Mutating a minibinder against a Brevundimonas helix-turn-helix regulator

The target is a helix-turn-helix transcriptional regulator from Brevundimonas, possibly just one domain of it.

Target sequence: MYAKMITPTRHCQYGVFTWEHTVPTITPLQVKLARTAVGLGVRELAQEAGVAPSTIQRFESGRGDMQSRTLDKVQQALEESGVIFIPADASGGPGVRMKA

Starting binder: MSKEERKEKLKKELDEEIKKFLKKNGAPEEFIKERQEDYEFLIDKFVDEGMPLSEFMEFFDMDMAGFKSELGITLDSKPLKKRVKELLEDFLNQ

Backbone model:
């Protein structure tokens, strides 16, 4: 029984769910693994996501946070390139896998 | 001045230039603060790791395109680009 902890923070407003700050953010390691898996360098990922490459470079170094709005753009670009981000759970830490 | 003192001076100068530019263009304070942190990190690479000036300026050009996308606005980055290049050249010539 694992799905319960994934959804407790969602608001339900008559068939519309909204997220409230509890969605786990992807990590620097997940971004690096994901972009490598799809063959993108930092500059190429920045272009695909529409964000500044210096932001990605600093984030991957572990020296700072990225605003959630900016990180969402990076995540979306990687997902559109064929990556599935796997959140940490009781059986293991966060990861990445490729879509079939 | 020591190399570390010169690097910190360069960071402070660039922080102010980025702040002036982004505030003029309506960027929120938290966006400005994050960009200042990005550029302090990039200055570390320039000074400590010997990133070439040309490479720094390539990142700058791509960063400006990213800012336009993230803010949803048109930016005239030419004045900032000129100032950033001057600061870095001055650092190299000291």

All structures and binding effects here are computed predictions, and none come from measurements.

Step 1 is D63M. We'd expect this variant to bind more weakly than the starting design, which is the current lead. Asp63, on the binder's third helix, rests against the target's Ala52, Pro53 and Ser54 and hydrogen bonds to Ser54, including its backbone. Methionine has no carboxylate to accept those bonds, which probably explains why the variant finds no reliable pose.

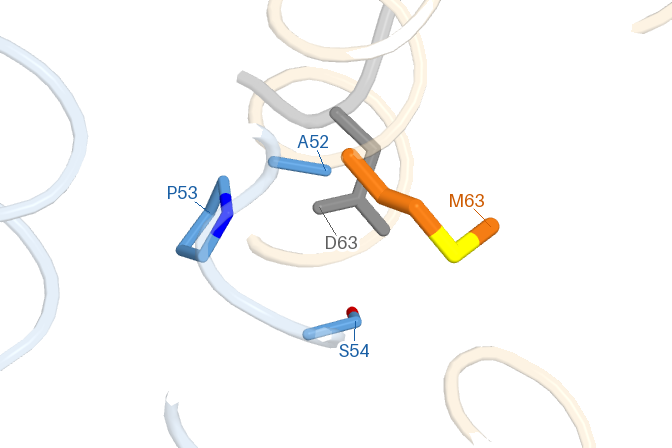
D63M laid onto the earlier pose by target Ala52, Pro53 and Ser54, with the old side chain gray, the new one orange and the target blue. Throughout, dashed lines are the polar contacts of just the one model drawn; the discussion ignores those that don't recur across predictions.

Step 2 is E70Q. Predicted verdict: a gain. Glu70, also on helix 3, touches the target's Val51 and hydrogen bonds to Thr70 and the backbone of Ala52. Gln70 gives up those bonds and lies against target Gly50 and Val51. Elsewhere, binder Glu34 picks up the bond to Thr70, and binder Arg35 no longer crowds the like-charged target Arg58, though a salt bridge and a packing contact are lost. A neutral amide may be cheaper to tuck against this loop than a charge. E70Q is carried forward.

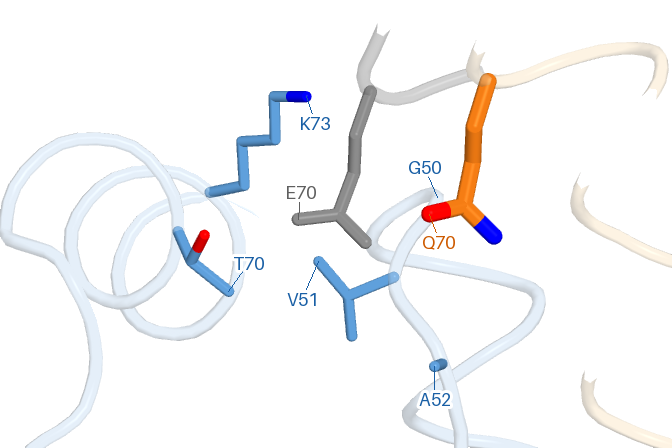
E70Q near target Gly50, Val51, Ala52 and Thr70.

Step 3 is D63R. The binder bearing it is predicted to underperform the current lead by a wide margin. Asp63's hydrogen bonds to target Ser54 give way to no dependable binding mode at all. Arginine is long, positive and a donor, probably a poor substitute for a compact acceptor.

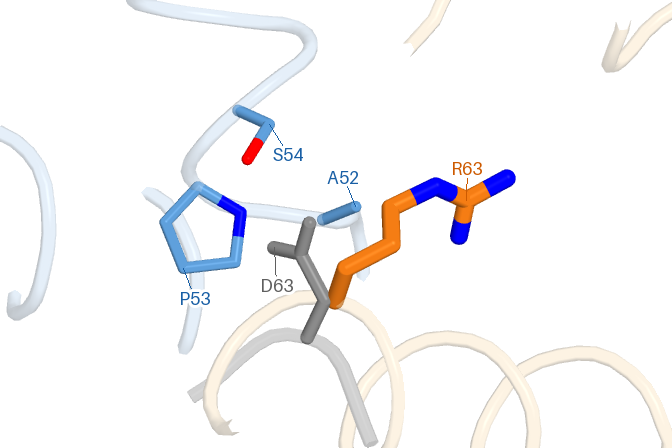
D63R laid onto the earlier pose by target Ala52, Pro53 and Ser54.

Step 4 is F41Y. This binder is modelled as sticking to the target less well than the current lead. Phe41, on helix 2, sits among the target's Gln57, Arg58, Ser61 and Arg63, whose longer side chains offer aliphatic stretches for a ring to lie on. The tyrosine version's placement is uncertain. Its hydroxyl may lack room or a good partner.

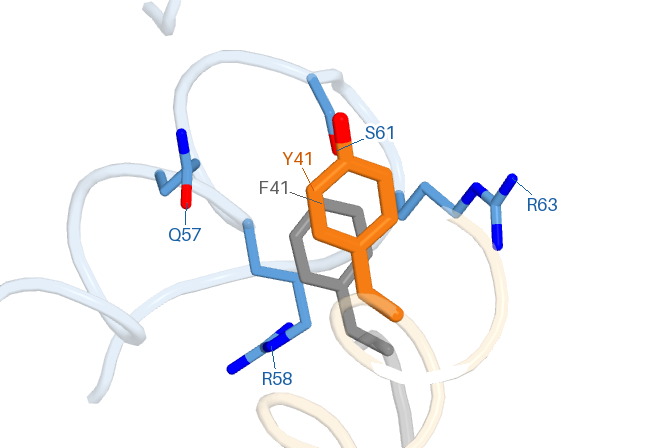
F41Y among target Gln57, Arg58, Ser61 and Arg63.

Step 5 is E30Y+D38E. The prediction is that this pair greatly weakens binding, and it yields no trustworthy pose. Both sites are on helix 2. Glu30 bonds to target Gln67 through its own backbone, while Asp38 contacts target Ser54, hydrogen bonds to Thr55 and forms a salt bridge with Arg58. An extra methylene could push that carboxylate past its partners, but the two mutations can't be separated.

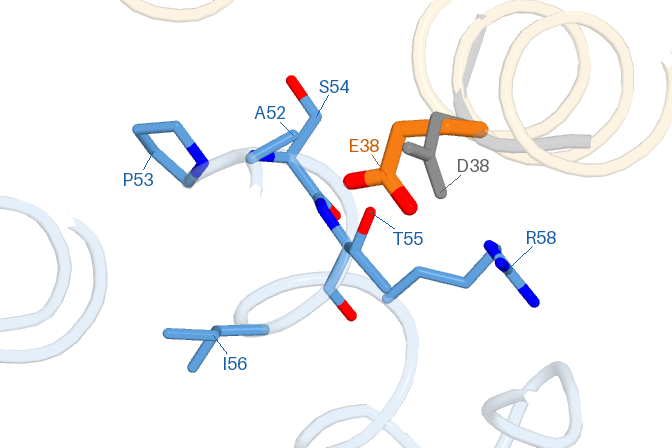
D38E laid onto the earlier pose by target Ser54, Thr55 and Arg58.

Step 6 is F31D+F59Y. Here we'd expect stronger binding than the current lead's. Phe31 on helix 2 has no consistent target contact, whereas Asp31 hydrogen bonds to the target's Gln67 and pairs with Arg69. On helix 3, Tyr59 keeps the phenylalanine's packing on target Pro53 and Gln57, reaches Arg43 and adds a hydrogen bond to Gln57. Binder Gln70 also gains a bond to target Thr70. Each mutation finds a polar partner, so either could be responsible. Both are carried forward.

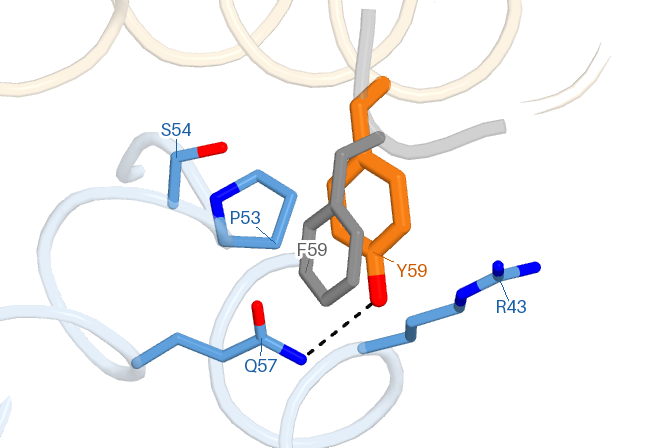
F59Y beside target Arg43, Pro53 and Gln57.

Step 7 is F41Y, now on the updated lead. Predicted verdict: a large loss. Phe41 here lies against the target's Gln57, Arg58 and Arg63, and with tyrosine the complex again can't be placed reliably. The hydroxyl that comes with a gain at binder position 59 apparently doesn't suit this site.

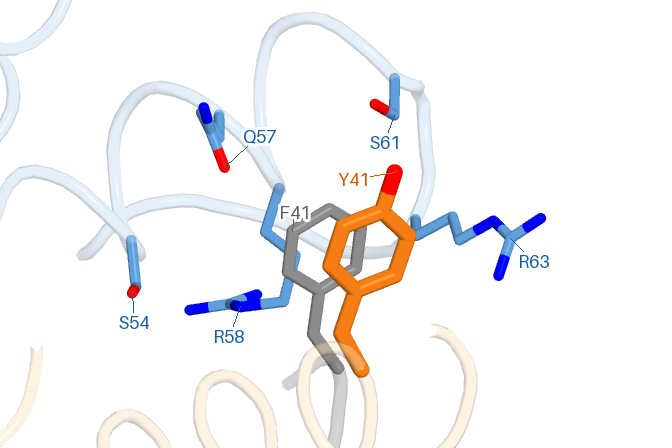
F41Y laid onto the earlier pose by target Gln57, Arg58 and Arg63.

Step 8 is D63Q. The binder bearing it falls far short of the current lead in the predictions, with no convincing pose. Asp63 nestles against target Ala52 and Ser54 and hydrogen bonds to the latter. Glutamine can accept hydrogen bonds too, but it is longer and uncharged, so polarity alone seems insufficient.

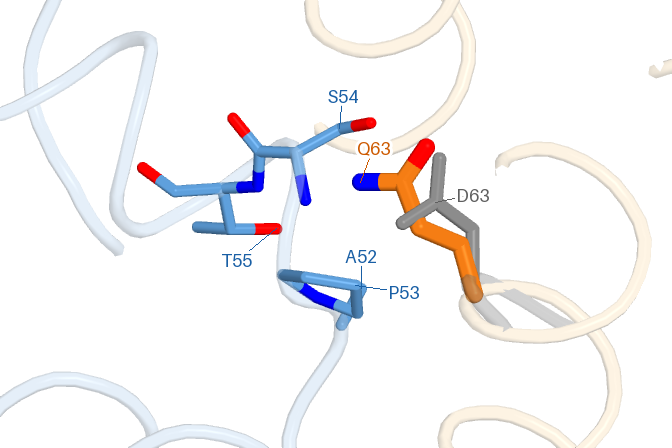
D63Q laid onto the earlier pose by target Ala52 and Ser54.

Step 9 is E34M. This binder is expected to hold the target much less well than the current lead. Glu34 on helix 2 contacts target Thr55 and hydrogen bonds to Thr70 and to Gln67, backbone included. Methionine has similar reach but can't reproduce that network, a likely reason no clear binding mode emerges.

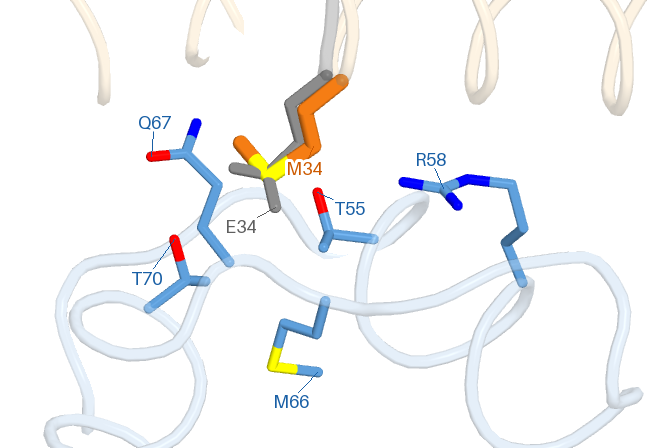
E34M laid onto the earlier pose by target Thr55, Gln67 and Thr70.

Step 10 is E37M. My reading of the prediction is that it greatly strengthens binding. Glu37 on helix 2 lies against target Arg58 and forms a salt bridge with it, and Met37 keeps only the packing. Meanwhile, binder Asp38 gains a hydrogen bond to the backbone of target Thr55, and binder Phe41 regains contact with target Ser61. Since Asp38 already pairs with Arg58, a second acid may be worth less than a nonpolar cover for the arginine. E37M is carried forward.

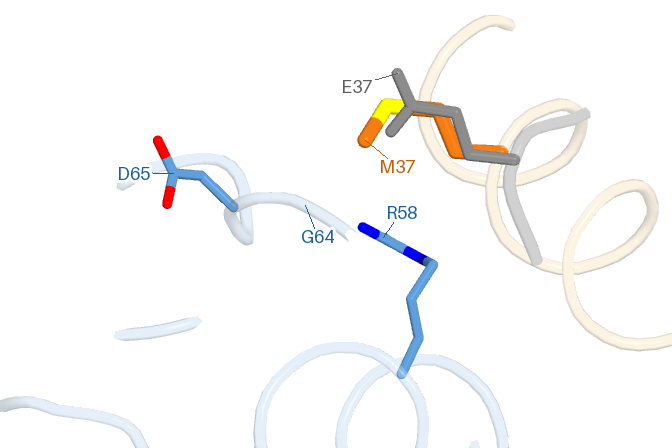
E37M beside target Arg58, Gly64 and Asp65.

Step 11 is L71F. We'd expect far weaker binding than the current lead's. Leu71 on helix 3 only grazes target Arg69, and Phe71 makes no lasting contact. Binder Glu49 gains a salt bridge to target Arg63, but binder Asp31 and Glu34 each lose a bond to target Gln67, and Asp38 loses its bond to the Thr55 backbone. The bulkier ring may shift the binder's own helices.

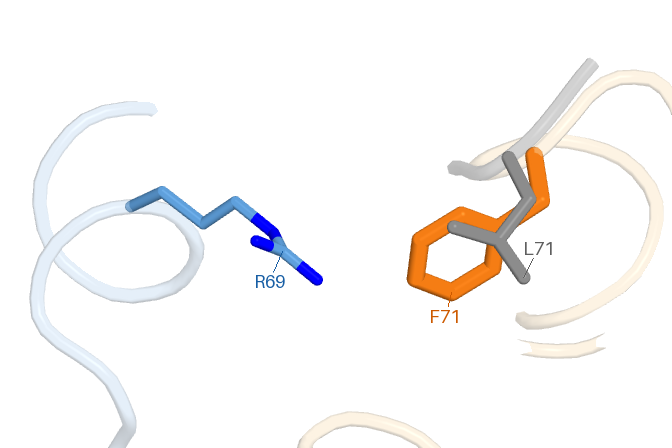
L71F near target Arg69.

Step 12 is D63E. Predicted verdict: a large loss. Glutamate keeps the charge of Asp63, yet there is no reliable pose to show it keeping the bonds to target Ser54. With methionine, arginine and glutamine also faring worse, the site appears to need aspartate's short reach.

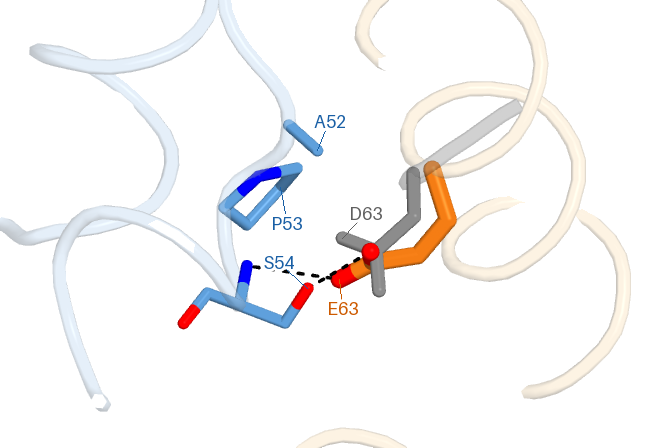
D63E beside target Ala52, Pro53 and Ser54.

Step 13 is P79E. The binder bearing it is computed to trail the current lead. Position 79 is on helix 4, and neither residue has a regular contact with the target. Binder Glu34 loses its packing on target Thr70, and binder Asp38 its bond to the backbone of target Thr55. The contacts don't explain how the effect travels that far.

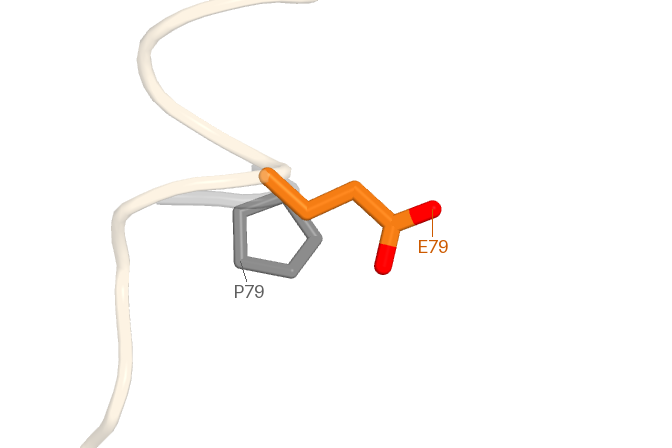
P79E, with no target residue close enough to draw.

Step 14 is F41Y+F67Y. This binder is predicted to stick far less well than the current lead, and its pose is unresolved. Phe41 sits in its usual cradle of target Gln57, Arg58, Ser61 and Arg63, while Phe67 on helix 3 has no persistent target contact. F41Y has already fared badly alone, so this says little about position 67.

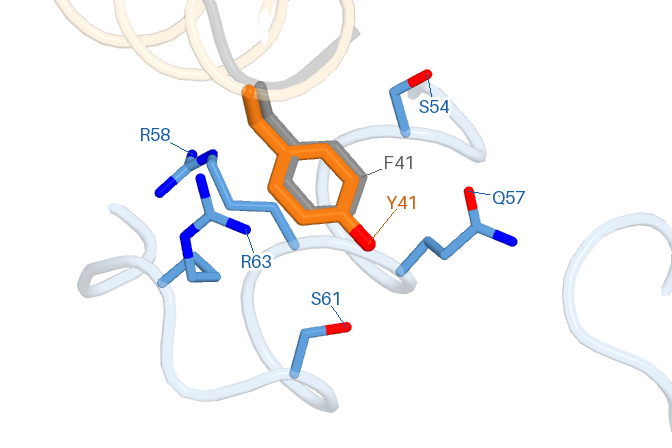
F41Y laid onto the earlier pose by target Gln57, Arg58, Ser61 and Arg63.

Step 15 is E30D. The prediction is that it leaves binding about unchanged, so the current lead stays. Either acid just brushes target Gln67, which fits a peripheral position. Binder Tyr59 loses its hydrogen bond to target Gln57 at no evident cost, suggesting that bond isn't essential.

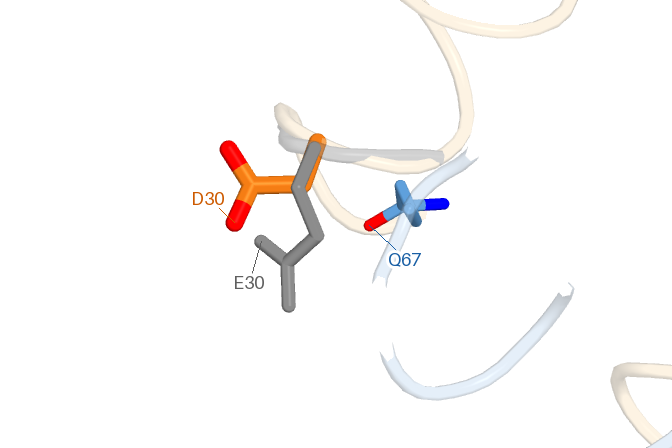
E30D near target Gln67.

Step 16 is F41Y+L71F. We'd expect much weaker binding than the current lead's. This time Tyr41 touches the same four target residues as Phe41, but gains no hydrogen bond. Phe71 loses leucine's slight contact with target Arg69. Binder Asp38, Asp63 and Gln70 each lose a contact too, with target Thr55, Ser54 and Thr70 respectively. Both mutations are unfavorable alone, so both may contribute.

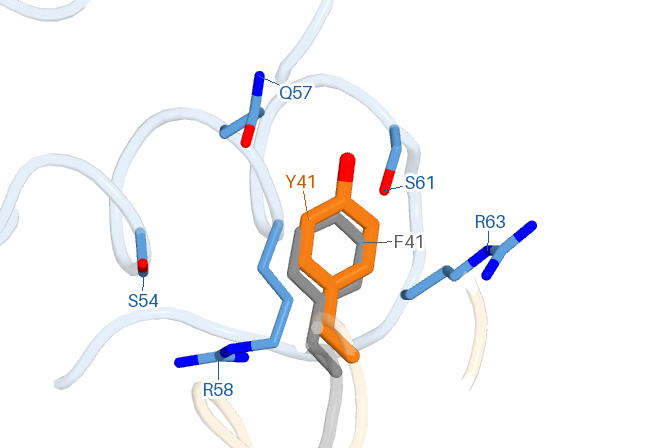
F41Y among target Gln57, Arg58, Ser61 and Arg63.

Step 17 is F67Y alone. Predicted verdict: a large loss. Phe67 isn't steadily touching the target in the current lead, yet the tyrosine variant can't be positioned with any certainty. Interface contacts don't account for this, though the hydroxyl might disturb packing within the binder.

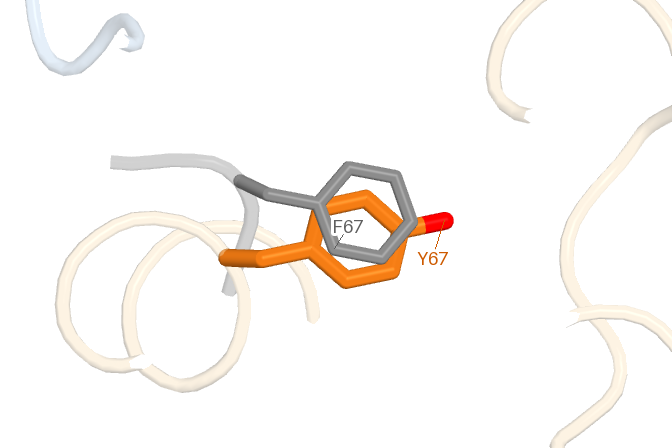
F67Y laid onto the earlier pose, with no target residue close enough to draw.

Step 18 is R35F+Y59F. The binder bearing them is predicted to underperform the current lead. Arg35 on helix 2 hydrogen bonds to target Thr55, and Phe35 offers nothing in its place. Phe59 trades tyrosine's bond to target Gln57 for packing on Arg43, Pro53 and Gln57. Binder Asp31 and Glu34 also each lose a bond to target Gln67. I suspect the loosened helix 2 network, but neither mutation is isolated.

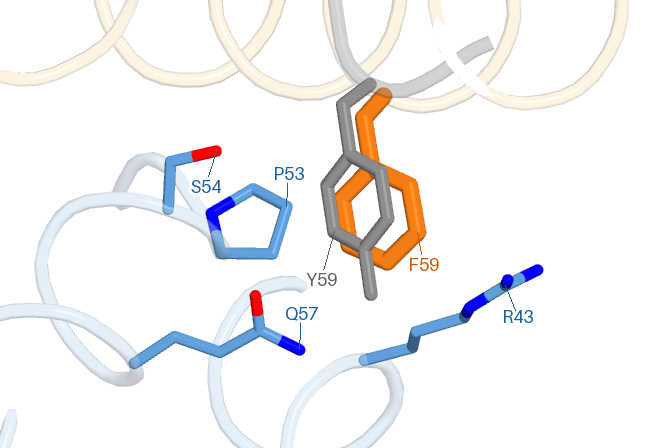
Y59F beside target Arg43, Pro53 and Gln57.

Step 19 is E34D+E58K. This binder is modelled as sticking much less well than the current lead, with no credible pose. Aspartate may be too short to span target Gln67 and Thr70 as Glu34 does. On helix 3, Glu58 only skims target Arg43, but lysine would bring a like charge near it. Either could be the cause.

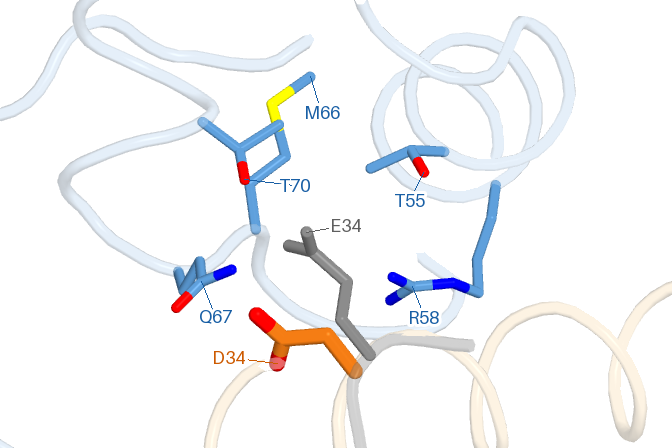
E34D laid onto the earlier pose by target Thr55, Gln67 and Thr70.

The best design overall is the one from step 10, carrying F31D+E37M+F59Y+E70Q. It is predicted to bind far better than the starting design, and its interface is modelled with confidence.

Final binder: MSKEERKEKLKKELDEEIKKFLKKNGAPEEDIKERQMDYEFLIDKFVDEGMPLSEFMEYFDMDMAGFKSQLGITLDSKPLKKRVKELLEDFLNQ

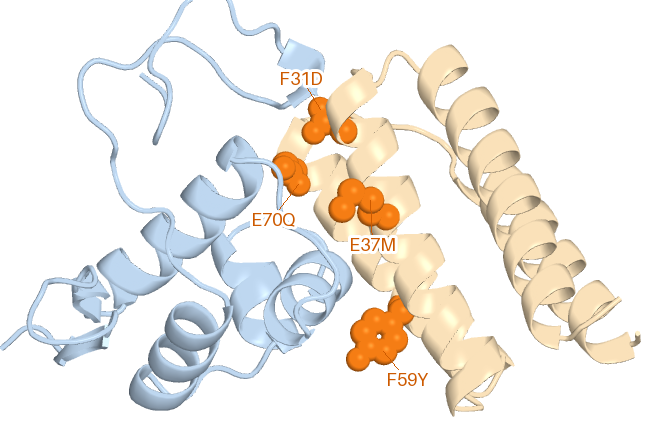
The final complex, target pale blue and binder pale orange, with side chains that differ from the start as orange spheres.

The predictions favor a binder with carboxylates of the right length on helices 2 and 3: Asp63 at target Ser54, Glu34 at target Gln67 and Thr70, and probably Asp38 at target Thr55 and Arg58. Around target Arg58 they also favor nonpolar packing, from methionine at binder position 37 and phenylalanine at 41. At binder position 70 they prefer neutral glutamine to glutamate. Binder Asp31 and Tyr59, bonding to target Gln67 and Gln57, are favored as a pair. The binder's Arg35, Asp44 and Met62 add contacts with target Thr55, Arg63 and Pro53 respectively, though none is tested alone.

The predictions argue against anything longer at binder position 63, methionine at 34, tyrosine at 41 or 67, phenylalanine at 71 and glutamate at 79. Positions 67, 71 and 79 hardly meet the target, so lying outside the interface doesn't make a residue free to change.